# Fitting a minibinder to a Variovorax DUF3806 domain

An exposed β-strand poses an awkward chemical problem. Its backbone offers hydrogen bonds, but water offers them too, so a binder must also complement the surrounding side chains. On this DUF3806 domain-containing protein from Variovorax, those included acidic groups on the strands, basic groups on a nearby helix and scattered nonpolar surfaces.

The target sequence: MDRQRAHVAALLQKHRPGHRFQRSPADFAELQSLVDAHVVQNMDTWGLQALGVVFGDALQAANAPLAWCEVTDEFGTDPTLRVGSTSYQVNALTMISKRIERGETVDVLDLANHVKQSVAQATGGKQ

The starting 69-residue minibinder: MNEELKKKLDEMAKNGLIAYKIDSTRPGIARIAKLRGEEGFRVKYLDSDESVLVPVSELDEKDFVEIPQ

Folding the sequences together gives this model.
């Protein structure tokens, strides 16, 4: 994931010189600018998922219960955001990429709001 | 341990898709995968960005609905 973080940081520096990712909710707007400008090609799965790594970092900063973890199953090892001590996971890596691959318009703040709702459901009184 | 339920889930994993409850009222359509290094499954929902880990000790047949072929 660190190579992917470095890649997206370089894309942002090229697209908007002087802007930096802060691993904070401010990063959602910076990600939106990269998505809107189509700086990553639709066939570049690694690059599209790199946006997902940076998105996941911002989600973790915005939602205290979230933490990166790895899950190993019969298809391999995937990084994902675990919701606190619950069994629930938010698959931030592919949230942007799968929508771009489907030809959908991506609203990064809307995605972040959906994650906030998922975290609340997993940790709240909807048991 | 519920070995019959584990066998059913192993068979369902070959088909790739299951219905598994999202909450107490309805199931979501998901892909199931066997975990490595521990006994259990990962349930990845197709219509959301979520997945859930289900250890074998927490398996409940009522939580799964086989998708017709």
């Amino acid at each position: 994931m660190d190579r992917q973080r470095a890649h997206v940081a370089a894309l942002l520096q090229k697209h908007r010189p002087g802007h930096r990712f802060q691993r904070s909710p401010a990063d959602f707007a910076e990600l939106q600018s990269l998505v809107d400008a189509h700086v990553v090609q639709n066939m570049d799965t690694w690059g599209l998922q790199a946006l997902g790594v940076v998105f996941g970092d911002a989600l973790q900063a915005a939602n205290a219960p979230l933490a990166w973890c790895e899950v190993t199953d019969e298809f391999g090892t995937d990084p994902t955001l675990r919701v606190g001590s619950t069994s629930y996971q938010v698959n931030a890596l592919t949230m942007i990429s799968k929508r771009i691959e489907r030809g959908e318009t991506v609203d990064v703040l809307d995605l972040a709001n959906h994650v906030k709702q998922s975290v609340a459901q997993a940790t709240g009184g909807k048991q | 341990m519920n070995e019959e339920l584990k066998k059913k889930l192993d068979e369902m994993a070959k088909n790739g898709l299951i219905a598994y409850k999202i909450d107490s009222t309805r199931p979501g359509i998901a892909r199931i995968a066997k975990l490595r290094g521990e006994e259990g499954f990962r349930v990845k929902y197709l219509d959301s960005d979520e997945s859930v880990l289900v250890p074998v000790s927490e398996l409940d047949e009522k939580d799964f609905v086989e998708i017709p072929q």

All structures and binding effects here came from computation, not measurement.

At the start, the binder's second strand and adjoining loop lay along target residues T72 to F75. Its fourth strand and preceding loop followed target residues S87 to N91. Each candidate was made from, and compared with, the best design so far, the parent sequence.

## I22K and R42Q

The first candidate, I22K with R42Q, outperformed the starting design in silico. On the binder's third strand, R42 had rested against the target's V71, formed a salt bridge with D78 and hydrogen-bonded to Q89 and N91. Neutral glutamine kept only the Q89 bond. In a binder loop, I22 had grazed the target's Y88, whereas lysine made no lasting contact.

The pose also shifted: binder K34 moved its backbone pairing from the target's E74 to T72, and binder L35 settled against C69. That rearrangement may have offset the losses, though neither mutation could be credited alone. Both entered the parent sequence.

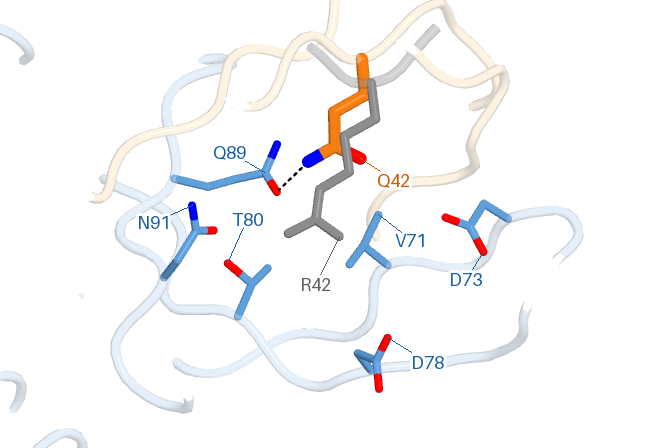
R42Q, with the old side chain gray, the new one orange, and target residues including V71, D78, Q89 and N91 blue. Each close-up shows one of several predicted models, with close polar atoms joined by dashes; the text counts only contacts that most of the models share.

## D49E and L53Q

Combining D49E with L53Q was predicted to impair binding severely, and no reliable pose emerged. The binder's loop residue D49 had paired with the backbone of the target's N91, touched M95 and formed salt bridges with K98 and R99. L53, on the fourth strand, had paired with the target's S87 backbone. A longer acid or a newly polar strand position might have disturbed this arrangement. Neither mutation was kept.

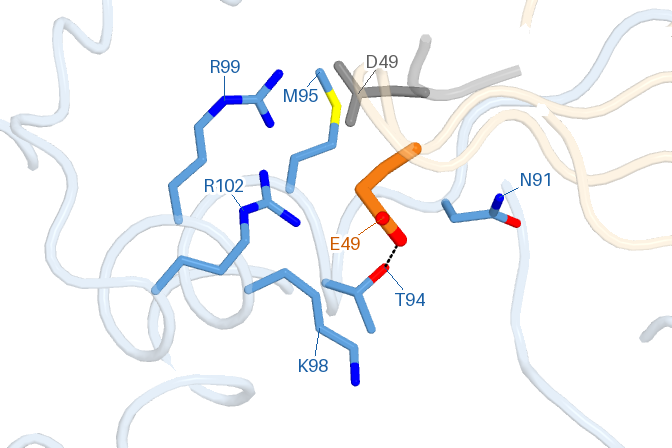
D49E beside the target's N91, M95, K98 and R99.

## R31Y and Q42N

With R31Y and Q42N, the candidate performed about like the parent sequence in silico. On the binder's second strand, tyrosine kept arginine's contact with the target's D73 but lost F75. The shorter amide at binder position 42 only brushed the target's Q89, while binder S51 picked up a hydrogen bond to it, perhaps compensating. The parent sequence stood.

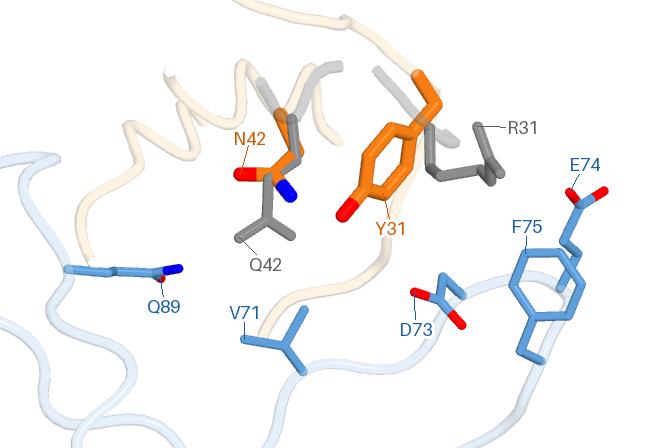
R31Y and Q42N near the target's D73, F75 and Q89.

## E66K

E66K was predicted to improve binding and was carried forward. Neither side chain at this position on the binder's fifth strand touched the target steadily. Elsewhere, binder S51 switched a hydrogen bond from the target's N91 to Q89, Q42 lost its bond to Q89, and the L53 backbone gained one to R82. The charge reversal may have acted through long-range electrostatics or the binder's own fold, but no direct contact explained it.

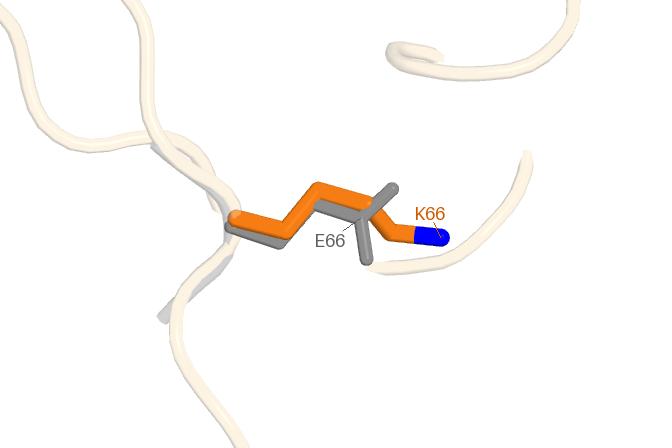
E66K, with the old binder laid onto the new pose and no target residue close enough to draw.

## K34Y and L53D

The candidate carrying K34Y and L53D underperformed badly in silico, yielding no trustworthy pose. Binder K34 had paired with the backbone of the target's T72, while L53 had paired with S87 and leaned on V71. Aspartate is a poor strand former and an unlikely partner for valine, although the tyrosine could also have been responsible. Both were dropped.

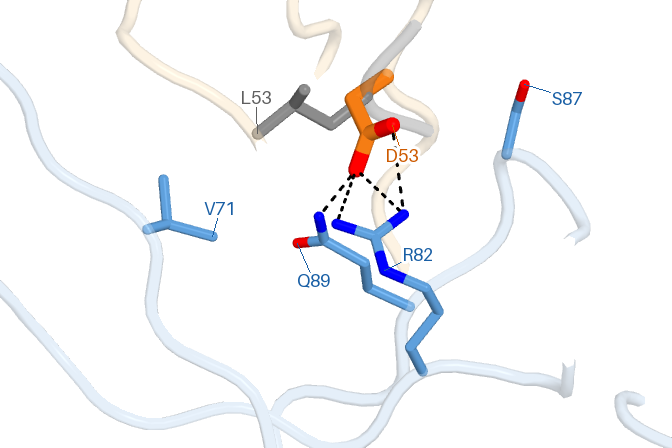
L53D among the target's V71, R82, S87 and Q89.

## Q42R and E50D

Q42R together with E50D outperformed the parent sequence in silico. Glutamine at binder position 42 had by now been barely in contact. The restored arginine reached the target's V71, D78 and Q89, and binder K44 also formed a salt bridge with D78.

On the fourth strand, E50 had hydrogen-bonded to the target's S118. The shorter aspartate instead lay against Y88 and hydrogen-bonded to it, while its backbone bonded to N91. Either mutation could have contributed, and both joined the parent sequence.

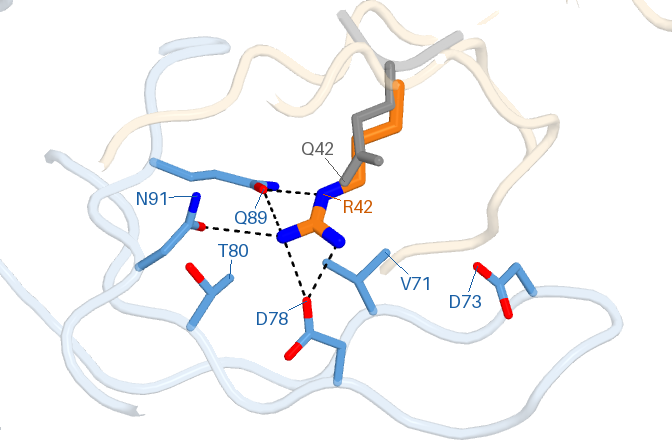
Q42R with the target's V71, D78, Q89 and neighbors.

## M1S

A large predicted impairment of binding followed M1S, and the candidate was discarded. The binder's first residue had made no steady target contact, yet with serine there the complex could not be modelled confidently. The contacts offered no explanation.

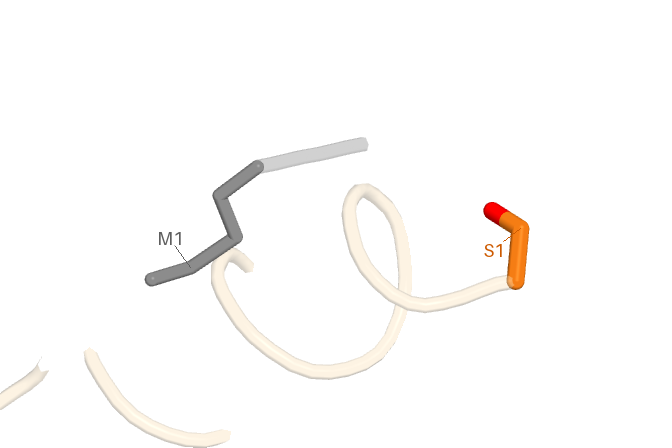
M1S laid onto the earlier pose, with no target residue near enough to show.

## R36E and V52I

Pairing R36E with V52I was predicted to impair binding greatly, again leaving no dependable pose. The binder's loop residue R36 had sat near the target's R82, so an acid might have been expected to relieve repulsion. V52, on the fourth strand, had only skimmed the target's S87 and Y88. These contacts did not account for the result, and neither mutation was retained.

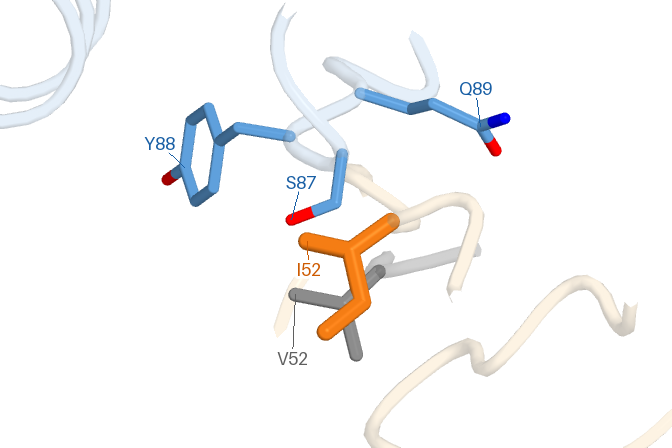
V52I laid onto the earlier pose, beside the target's S87, Y88 and Q89.

## I32A

I32A underperformed by a wide margin in silico and was set aside. Both side chains at this second-strand position scarcely met the target's D73. Despite some new contacts elsewhere, binder R42 and K44 lost their salt bridges to the target's D78. Isoleucine may have supported the sheet that positioned them.

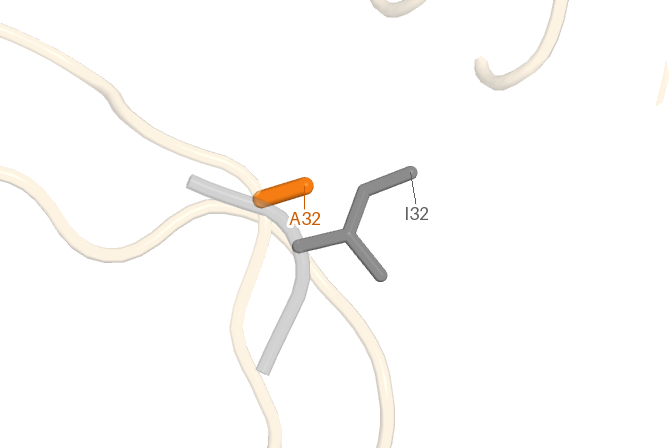
I32A, with no target residue within drawing range.

## R36E and K44N

Predicted binding was heavily impaired by R36E with K44N. Binder E36 replaced the like-charge encounter with the target's R82 by packing against C69 and hydrogen-bonding to the E70 backbone. On the third strand, however, N44 merely grazed the target's N91, and both K44's salt bridge to D78 and R42's disappeared. Those losses plausibly mattered, but R36E had now appeared in two poor candidates and remained suspect too. The parent sequence stayed.

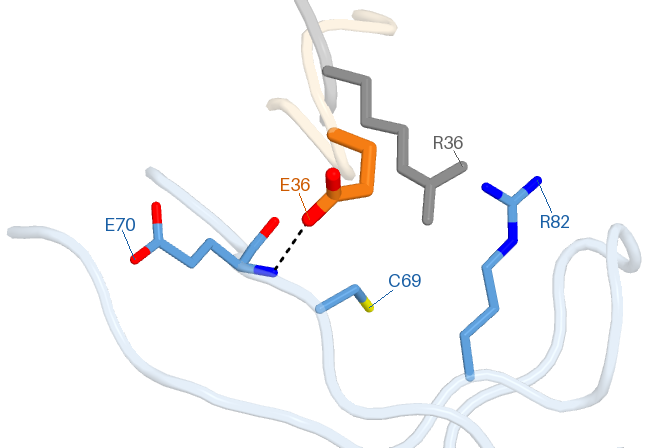
R36E near the target's C69, E70 and R82.

## V65S

The V65S candidate underperformed in silico and was not kept. This fifth-strand position had no steady target contact before or after, although binder D50 lost its backbone bond to the target's N91. Serine favors strands less than valine does, so an indirect effect on the fold was possible.

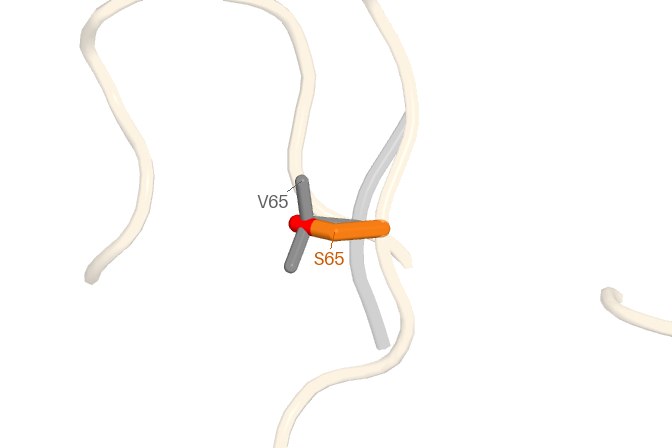
V65S, with no target residue close enough to appear.

## S48Y and L53F

S48Y with L53F left predicted binding essentially unchanged. The binder's loop position 48 bonded to the target's K98 through its backbone, which tyrosine could do as well as serine. F53 preserved the pairing with the target's S87 but lost leucine's contact with V71. The larger side chains brought no evident benefit and were not adopted.

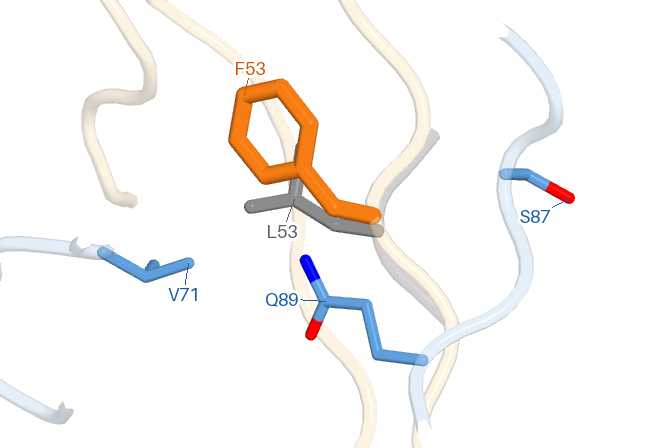
L53F beside the target's V71, S87 and Q89.

## D49T and V52I

In silico, D49T with V52I came out roughly level with the parent sequence. Binder T49 kept the backbone pairing with the target's N91 and the contact with M95, while a hydrogen bond to R99 replaced the salt bridges. Binder I52 packed against the target's S87. The charge at position 49 thus seemed dispensable in this combination, and V52I was not always harmful. The parent sequence was retained.

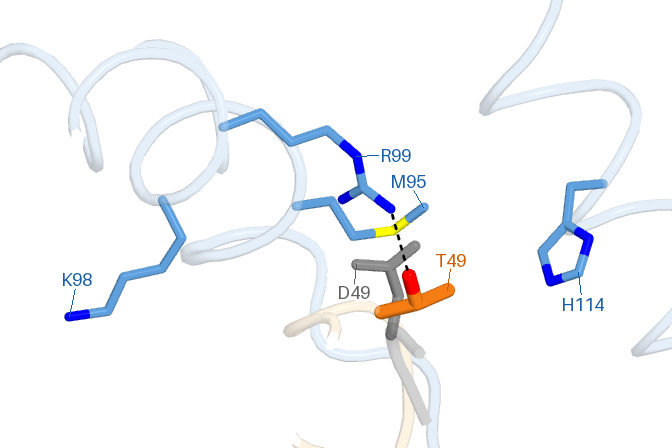
D49T with the target's M95, K98, R99 and H114.

## L53I

On its own, L53I was predicted to impair binding, so leucine stayed. Binder I53 still paired with the target's S87 but no longer rested on V71. Phenylalanine had lost that contact without a net penalty, albeit alongside S48Y, so isoleucine's branching next to the backbone may also have fitted poorly.

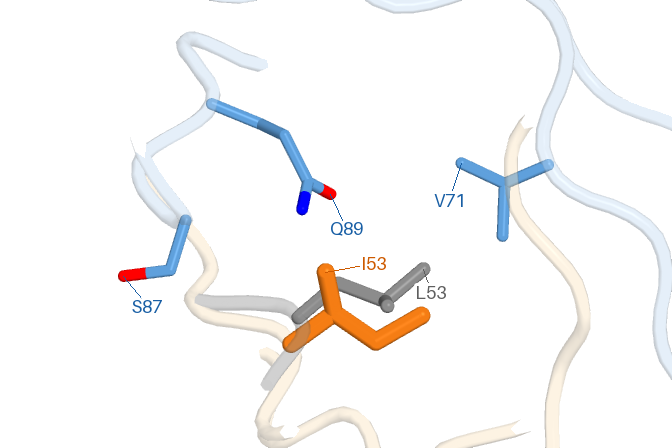
L53I near the target's V71, S87 and Q89.

## K34I and S51E

The combination of K34I and S51E underperformed in silico and was rejected. Both strand positions held their backbone pairings, binder I34 with the target's T72 and E51 with Q89. Glutamate, however, hydrogen-bonded to Q89 in place of serine's bond to N91. Binder R42 gained a salt bridge to the target's D73 but lost Q89, and K44 lost D78. The added acid may have diverted these basic side chains, though its effect was not isolated.

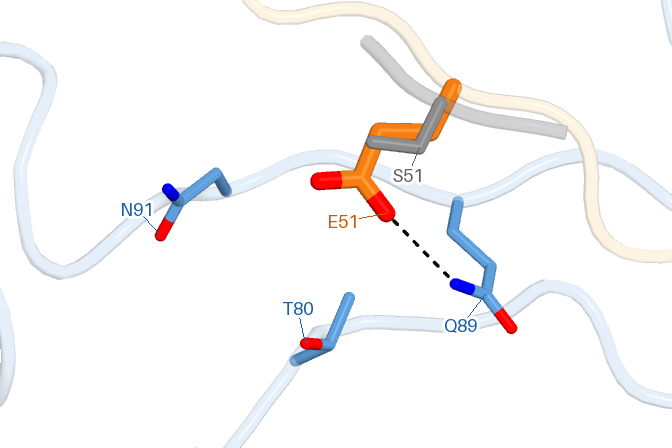
S51E beside the target's T80, Q89 and N91.

## M12A and L53F

M12A plus L53F was predicted to impair binding sharply and was not carried forward. Position 12, in the binder's helix, had no steady target contact either way. F53 again kept the target's S87 and lost V71, as in the neutral candidate with S48Y. That comparison pointed toward M12A, perhaps through poorer packing within the binder.

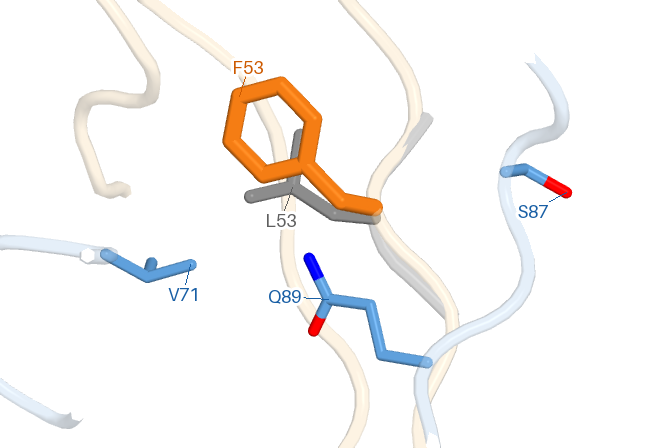
L53F with the target's V71, S87 and Q89.

## R42N

R42N greatly underperformed the parent sequence in silico. Asparagine kept the hydrogen bond to the target's Q89 but lost V71 and D78, and binder K44 also let go of D78. Arginine's reach and charge appeared important in this setting, although earlier parent sequences had managed with an amide there. Arginine stayed.

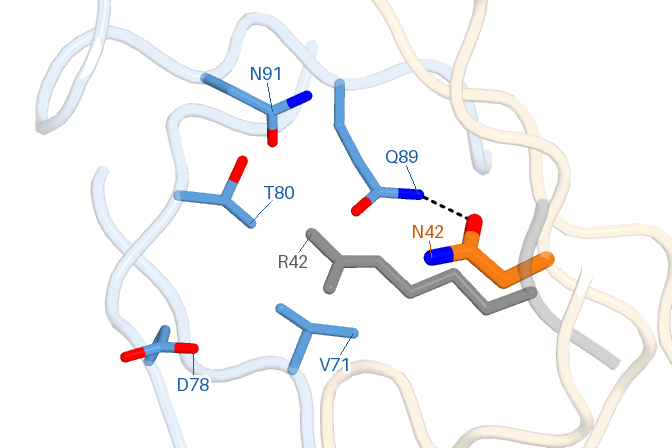
R42N among the target's V71, D78, T80, Q89 and N91.

## What this target wanted

The best design came from the Q42R and E50D candidate and differed from the start by I22K, E50D and E66K. It far outperformed the starting design in silico, with a confidently modelled interface.

Its sequence: MNEELKKKLDEMAKNGLIAYKKDSTRPGIARIAKLRGEEGFRVKYLDSDDSVLVPVSELDEKDFVKIPQ

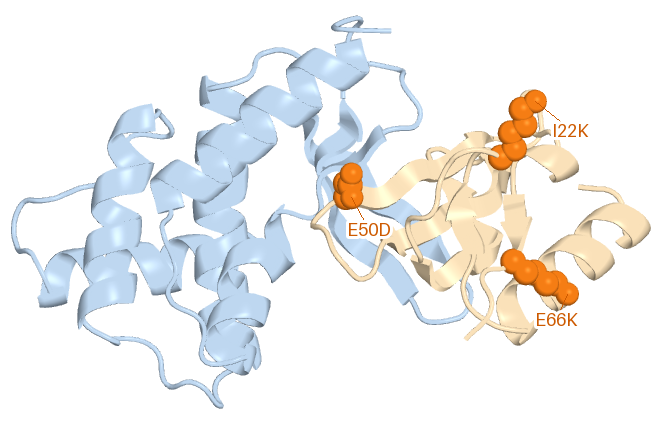
The final complex, with the target pale blue, the binder pale orange and side chains differing from the start as orange spheres.

The predictions favored a framework of backbone pairing, from binder positions 34, 49, 51 and 53 to the target's T72, N91, Q89 and S87, respectively. Around it, basic side chains met the target's acids: binder R42 and K44 at D78, and R31 at D73. Binder L35 lay against the target's C69 and R82, and leucine suited position 53 beside V71.

Along the other paired strand, the predictions favored short polar side chains: binder D50 against the target's Y88, S51 near N91, and D49 facing K98 and R99, where threonine was also tolerated alongside V52I.

They argued against asparagine at binder position 42 in the final setting, and against isoleucine at 53. Polar residues at 53, and glutamate at 36, 49 or 51, appeared only in poorer candidates, though always with a second mutation. Away from the interface, the predictions favored keeping K66 and avoiding smaller replacements for M1, I32, V65 and probably M12, even though these binder residues made little or no contact with the target.